Engineer: The binder covers a helix, an exposed strand and neighboring loops on an acyl-CoA thioesterase from Flavobacteriales.

The target is: MKSRQSGIFVRWSAFALYPRIMVHKYEMRVRYSDTDQMQRLHHAAYVEYLEVVRIEFLRALGFSYSRLEQSGYLLPVNTLQVKYHRGVEYDEVLSFDTRVKVNSEIRLTFASEIHAADALVATATVELACIDSVRHRPCRLPEDLLHALQKASTEVE

The starting minibinder is: GKSLEERKKELVEKYKKRDPNSPRYILAKFLLLGSPEPSEKYEVTFDKENFKKESEELIKDLEDDKELRKFAEDKFKKFSRIF

Here is the predicted structure of the unmutated complex.
Amino acid sequence: MKSRQSGIFVRWSAFALYPRIMVHKYEMRVRYSDTDQMQRLHHAAYVEYLEVVRIEFLRALGFSYSRLEQSGYLLPVNTLQVKYHRGVEYDEVLSFDTRVKVNSEIRLTFASEIHAADALVATATVELACIDSVRHRPCRLPEDLLHALQKASTEVE
Amino acid sequence: GKSLEERKKELVEKYKKRDPNSPRYILAKFLLLGSPEPSEKYEVTFDKENFKKESEELIKDLEDDKELRKFAEDKFKKFSRIF
């Protein structure tokens, strides 16, 4: 199973196999509004960027986040971890290499390695729990989504 | 007075001096500051409960600086939605 990116710089999303694990690749440029007066990216801006990345990860699997929410499924963050290795500045391009792990029928974890100009600038893990939007209680992921995530998290021979 | 950016840095340094391993210092860096310097390594780990608790405590600690308090409140509100 292959996914190819097409399109131009600023924002793109694709899956790649390397060495036999699906890795979602996404690029975005650091916006001025996300930086401080020294033009350095705010630590917390990664939270918003990581949200975009996982939304696009799901879209590349054929699942719209907005339609999941309209269907009564919420995927709030249960736990967020970011390790910052070096700062980035306005107008730098961030490359996100992201994998998914299915922890259970309810929980999944996105792990991202983030590079700027081929240097590692941060790593992150974001654990989500599937919640029923009506009762706000844990629920199973939709079966088709769960199946797609499981395939994306497994080594391909 | 001092600029907002200057007051952010002073506050974070104050918490660092008290306890460089405290959740308050870590949260203040996360909500208020830009990227670390190239040689600085830094890690945050949050769940819904600790993010809410530490953010509210930080905001409460800012009663005497309305502008910085509002900045922190806006960041807290903005990022609470993901949890």

Analyst: Every structure and binding outcome here is a computed prediction, not a measurement. Initially, binder residues 42 to 46 pair with the target strand from L80 to Y84. Binder helices 2 and 4 cover target A44 and V47, and a binder loop passes target H43.

Engineer: Is binding lost with S35Y?

Analyst: No, it's predicted to improve. This binder loop position keeps its backbone hydrogen bond to target L41 but gives up serine's bonds to the L41 and V88 backbones. The ring adds contact with target H43, Y84 and R86, which probably outweighs that loss and a broken salt bridge to target R40. This mutant becomes the current lead.

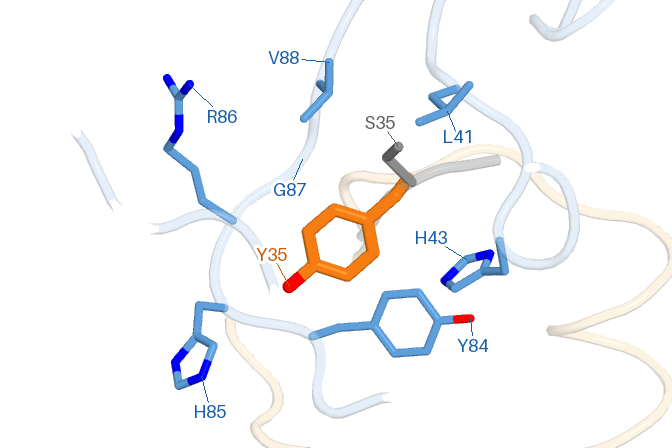
S35Y is shown with the old side chain gray, the new one orange and target residues, including H43, Y84 and R86, blue. Dashes in these pictures mark polar contacts in a single prediction; the text follows the consensus of the predictions, so the two can differ.

Engineer: How does Y35F/D47H look for binding?

Analyst: Poor; predicted binding deteriorates. Phenylalanine keeps tyrosine's contacts, and binder loop residue H47 gains a hydrogen bond to target T79, while binder V44 loses side-chain contact with target V82. Neither edit can be singled out, and Y35 stays.

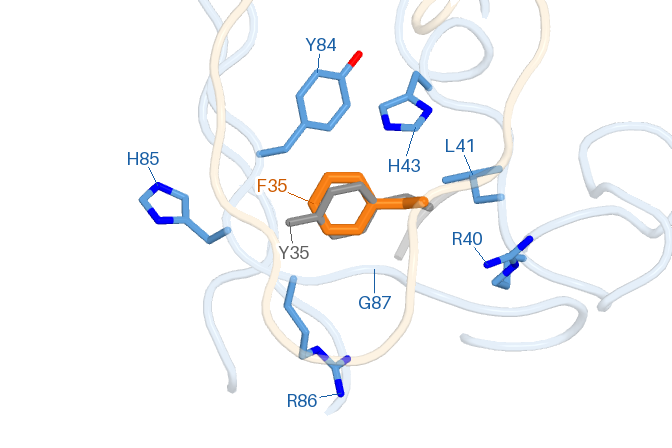
Y35F is shown with target H43, Y84 and R86.

Engineer: Would E5R/F30Y bind any differently from the current lead?

Analyst: Yes, far more weakly by prediction, with no reliable bound arrangement. In the lead, E5 on binder helix 1 lies near target D36 and Q37, and F30 on helix 2 rests against target H43, A44 and V47. A hydroxyl may suit that largely nonpolar patch badly, but arginine could also be responsible.

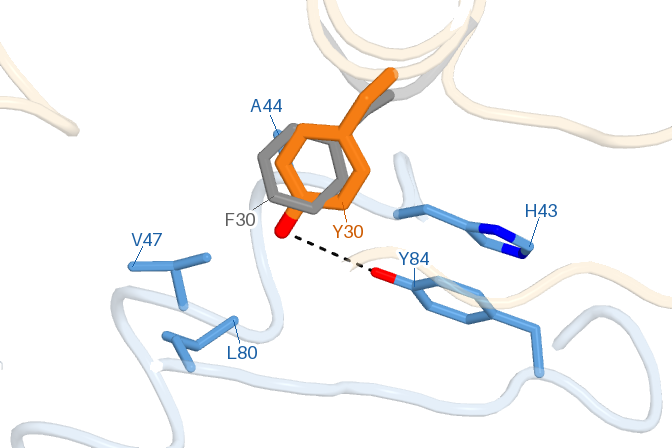
F30Y is shown with target H43, A44 and V47.

Engineer: Is binding lost with F30I/F79Y?

Analyst: Yes, predicted binding falls sharply, and again the binder cannot be placed with confidence. Both original phenylalanines cover target A44 and V47, so reshaping one and making the other more polar may disrupt a shared hydrophobic core.

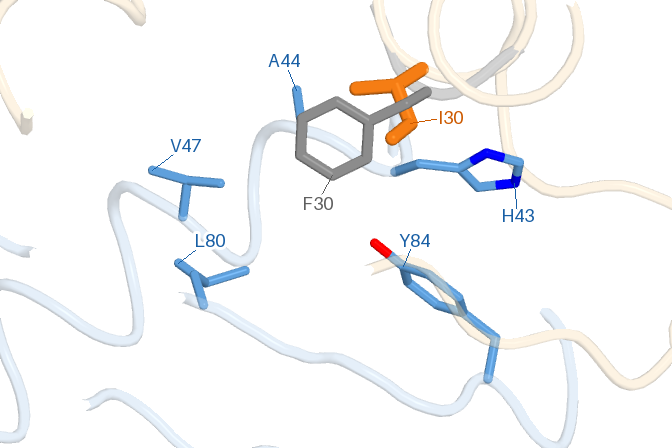
F30I is shown with target H43, A44 and V47.

Engineer: How does K8R look?

Analyst: Unfavorable; modelled binding declines. Either side chain on binder helix 1 only grazes target H42. Binder Y35 trades its backbone bond with target L41 for one to H43, so the effect may be indirect.

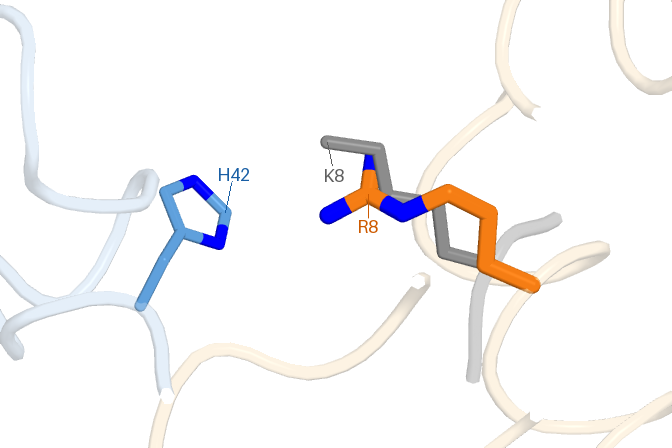
K8R is shown with target H42.

Engineer: Would L33F change binding?

Analyst: Yes, it's expected to weaken. This binder loop residue keeps its backbone pairing with target H43 but loses other hydrogen bonds to H42 and H43, and binder Y35 loses its bond to target L41. The ring may displace the loop.

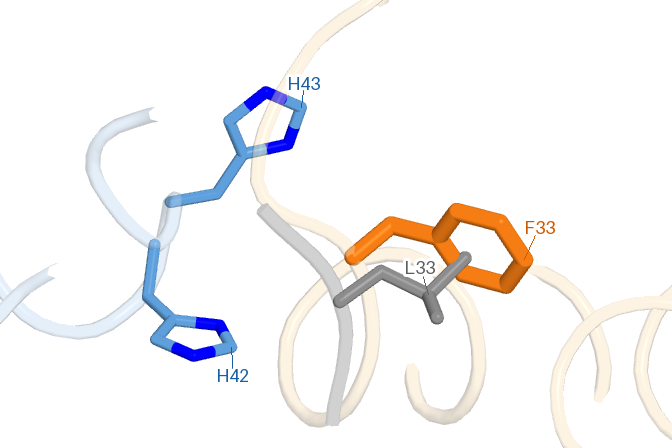
L33F is shown with target H42 and H43.

Engineer: Is binding lost with L32T?

Analyst: Yes, the prediction drops steeply. Leucine on binder helix 2 only brushes target H42, and threonine has no lasting contact. However, binder F30 and L33 lose backbone bonds to target A44 and H43, suggesting that leucine holds its neighbors in position.

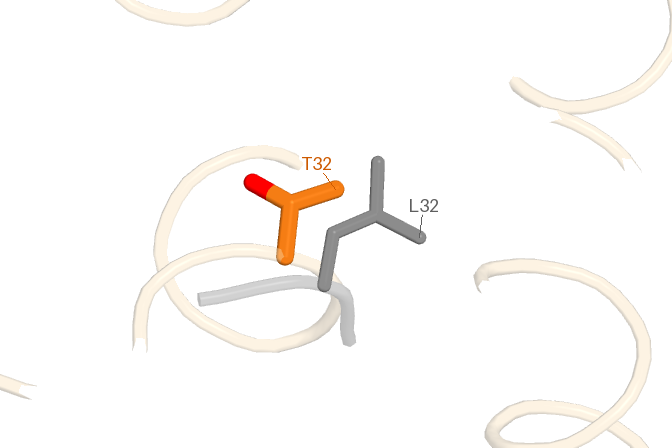
L32T is shown with no target residue close enough to draw.

Engineer: How does L33A/Y42I look?

Analyst: Poor; computed binding worsens. Binder A33 loses leucine's backbone bonds to target H42 and H43. On the binder strand, I42 still pairs with target Y84 but no longer reaches H43, and binder Y35 loses contact with both. Either edit could be loosening this cluster.

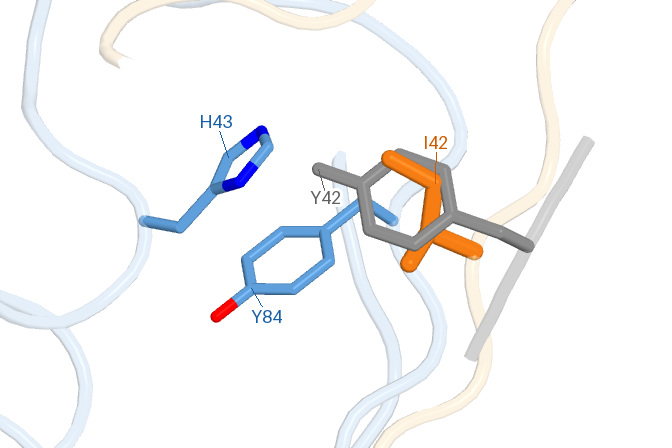
Y42I is shown with target H43 and Y84.

Engineer: Would P36G/K78R bind any differently?

Analyst: Yes, more strongly in the prediction. Glycine in the binder loop gives up proline's contacts with target R40 and G87. On helix 4, arginine keeps the salt bridge to target E48 and adds one to D34, despite the positive R31 nearby. Bridging both acids plausibly helps, though a more flexible loop might too. Both edits join the current lead.

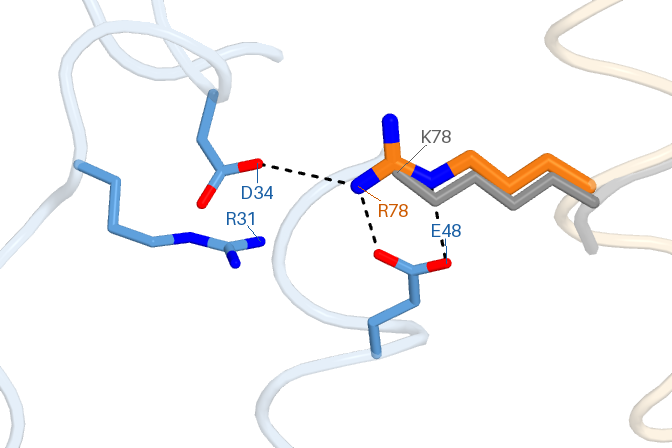
K78R is shown with target R31, D34 and E48.

Engineer: Is binding lost with V44I?

Analyst: Yes, by a large predicted margin. This binder strand residue keeps its backbone bond to target V82 and still touches Y84, but loses side-chain contact with V82. The space seems too tight for even one extra carbon.

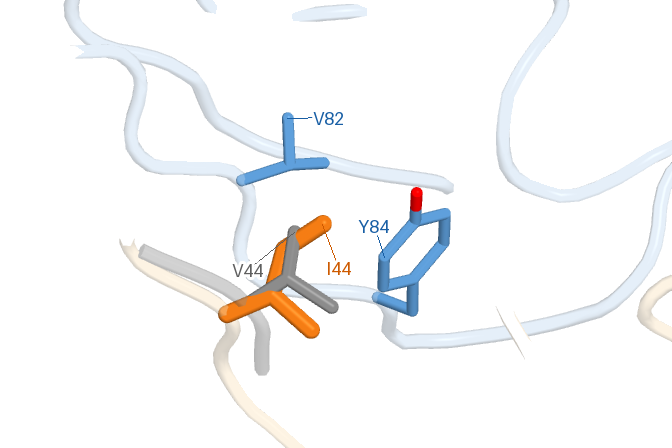
V44I is shown with target V82 and Y84.

Engineer: How does E43V/K75S look?

Analyst: Very poor; predicted binding deteriorates greatly. Valine on the binder strand touches target Q81 and K83 but cannot make glutamate's hydrogen bond to Q81. Serine on helix 4 loses lysine's faint contact with target H42. Either loss could matter.

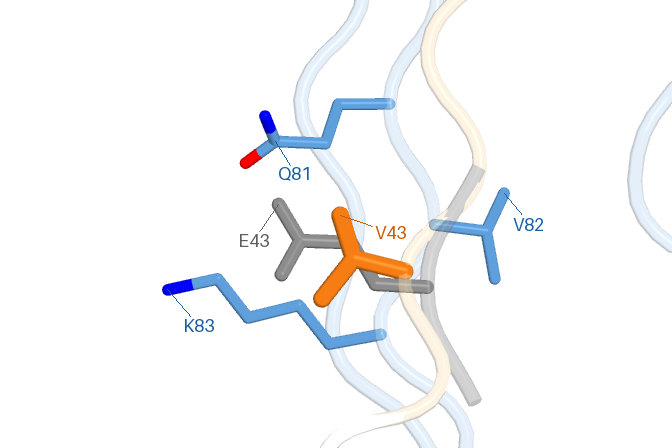
E43V is shown with target Q81 and K83.

Engineer: Would Y42F/K77L change binding?

Analyst: Yes, it's modelled to strengthen. Binder F42 keeps tyrosine's contacts with target H43 and Y84, so the hydroxyl appears dispensable. Position 77 on helix 4 has no persistent target contact before or after. The contacts don't explain the gain, but both edits carry forward.

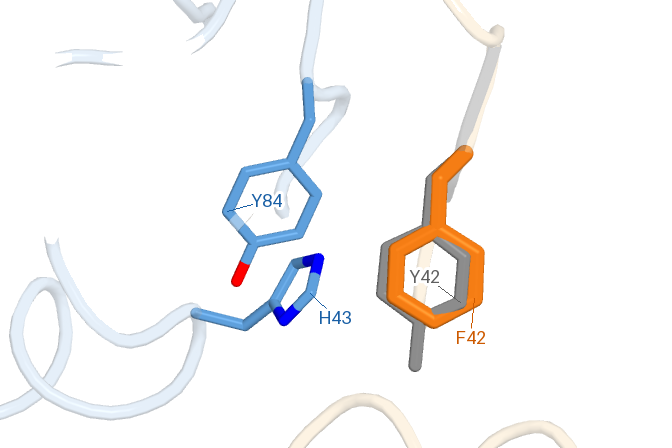
Y42F is shown with target H43 and Y84.

Engineer: Is binding lost with V44Y/F83S?

Analyst: Yes, a large decline is predicted. Binder Y44 keeps its backbone bond but loses side-chain contact with target V82 and Y84, while serine at the binder's end largely leaves target V77 uncovered. Crowding at 44 would fit the isoleucine result, though both edits may contribute.

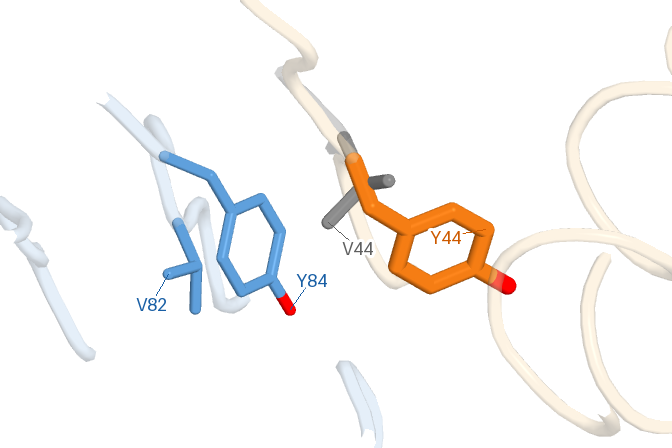
V44Y is shown with target V82 and Y84.

Engineer: How does L31K look?

Analyst: Bad; expected binding falls a long way. Both residues on binder helix 2 only skim target A44, so direct contacts explain little. The charge may disturb the binder's own hydrophobic packing.

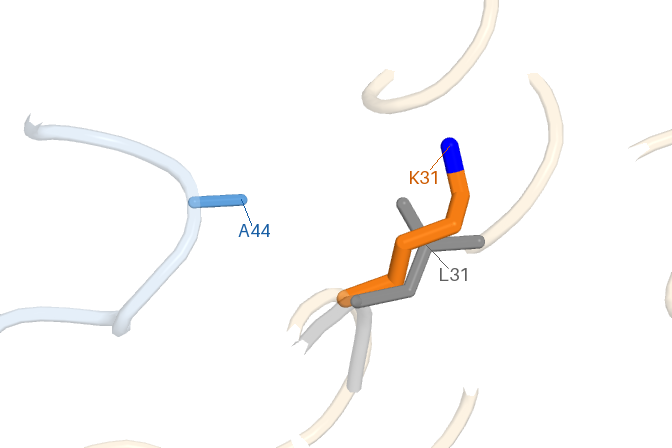
L31K is shown with target A44.

Engineer: Would E5M/L33V bind any differently?

Analyst: No, essentially no differently in the prediction. Binder M5 removes a negative charge beside target D36 and touches both D36 and Q37. Binder V33 preserves the backbone bonds to target H43. Neither edit is kept.

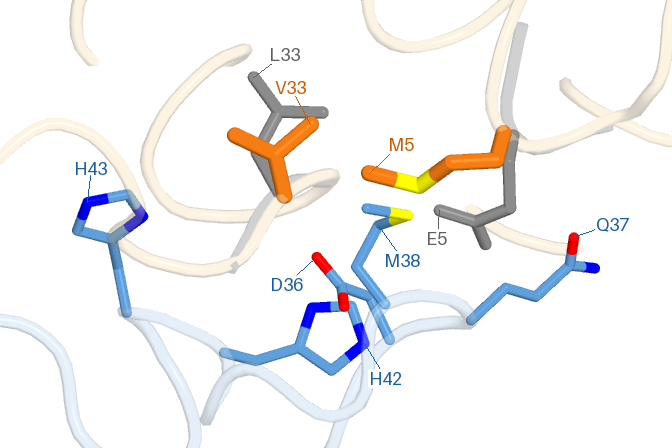
E5M/L33V is shown with target D36, Q37 and H43.

Engineer: Is binding lost with G34A/F79I?

Analyst: No, a gain is predicted. Alanine in the binder loop settles against target D36, R40 and H42, which glycine hardly reached, and binder Y35 gains a hydrogen bond to the target H85 backbone. I79 on helix 4 retains contact with target A44, V47 and E48. The methyl may fill a gap, though its effect isn't isolated. This pair enters the current lead.

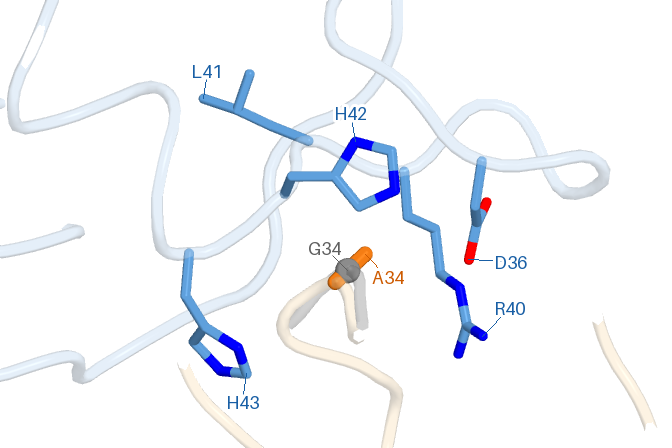
G34A is shown with target D36, R40 and H42.

Engineer: How does E5Y/D47T look?

Analyst: Unremarkable, with predicted binding about unchanged. Binder Y5 touches target Q37 and M38 and removes the like charge near D36, while position 47 stays marginal beside target N78 and T79. Again, replacing E5 in a pair brings no net benefit, so the lead stands.

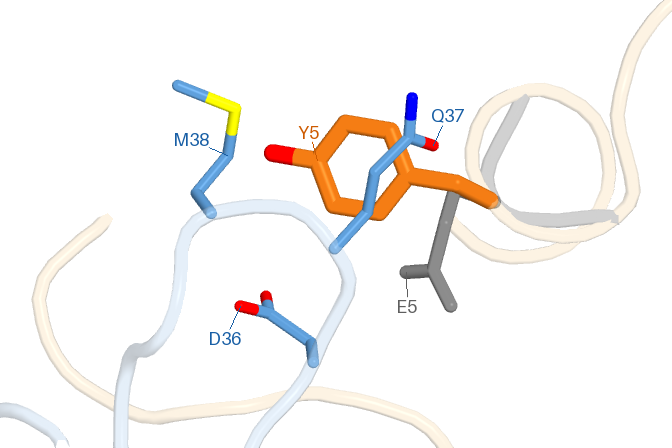
E5Y is shown with target D36, Q37 and M38.

Engineer: Which design comes out best overall?

Analyst: The one carrying G34A/S35Y/P36G/Y42F/K77L/K78R/F79I. It is predicted to bind far better than the start, with a confidently modelled interface.

Its sequence is: GKSLEERKKELVEKYKKRDPNSPRYILAKFLLLAYGEPSEKFEVTFDKENFKKESEELIKDLEDDKELRKFAEDKFLRISRIF

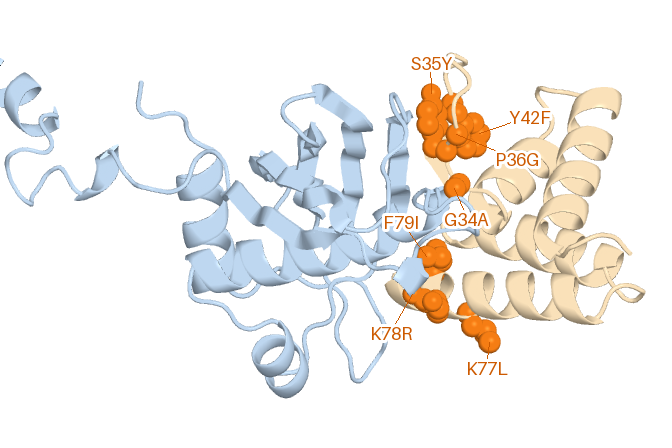
The final complex shows the target pale blue, the binder pale orange and the side chains that differ from the start as orange spheres.

Engineer: What does this target want from a binder?

Analyst: The predictions favor backbone pairing with target L80, V82 and Y84, with a compact valine at binder 44 and aromatic rings at 35 and 42 against target H43 and Y84. Tyrosine at 35 has the clearest support, since it improves predicted binding on its own.

Target A44 and V47 appear to want nonpolar cover from binder F30 and I79, and target V77 from binder I82 and F83. On the evidence of paired edits, the predictions also favor arginine at binder 78 between target D34 and E48, alanine at 34, glycine at 36 and retaining E43.

They argue against enlarging binder V44, putting phenylalanine at 33 or arginine at 8, and making L31 or L32 polar. Those two leucines hardly meet the target, yet they probably support the residues that do.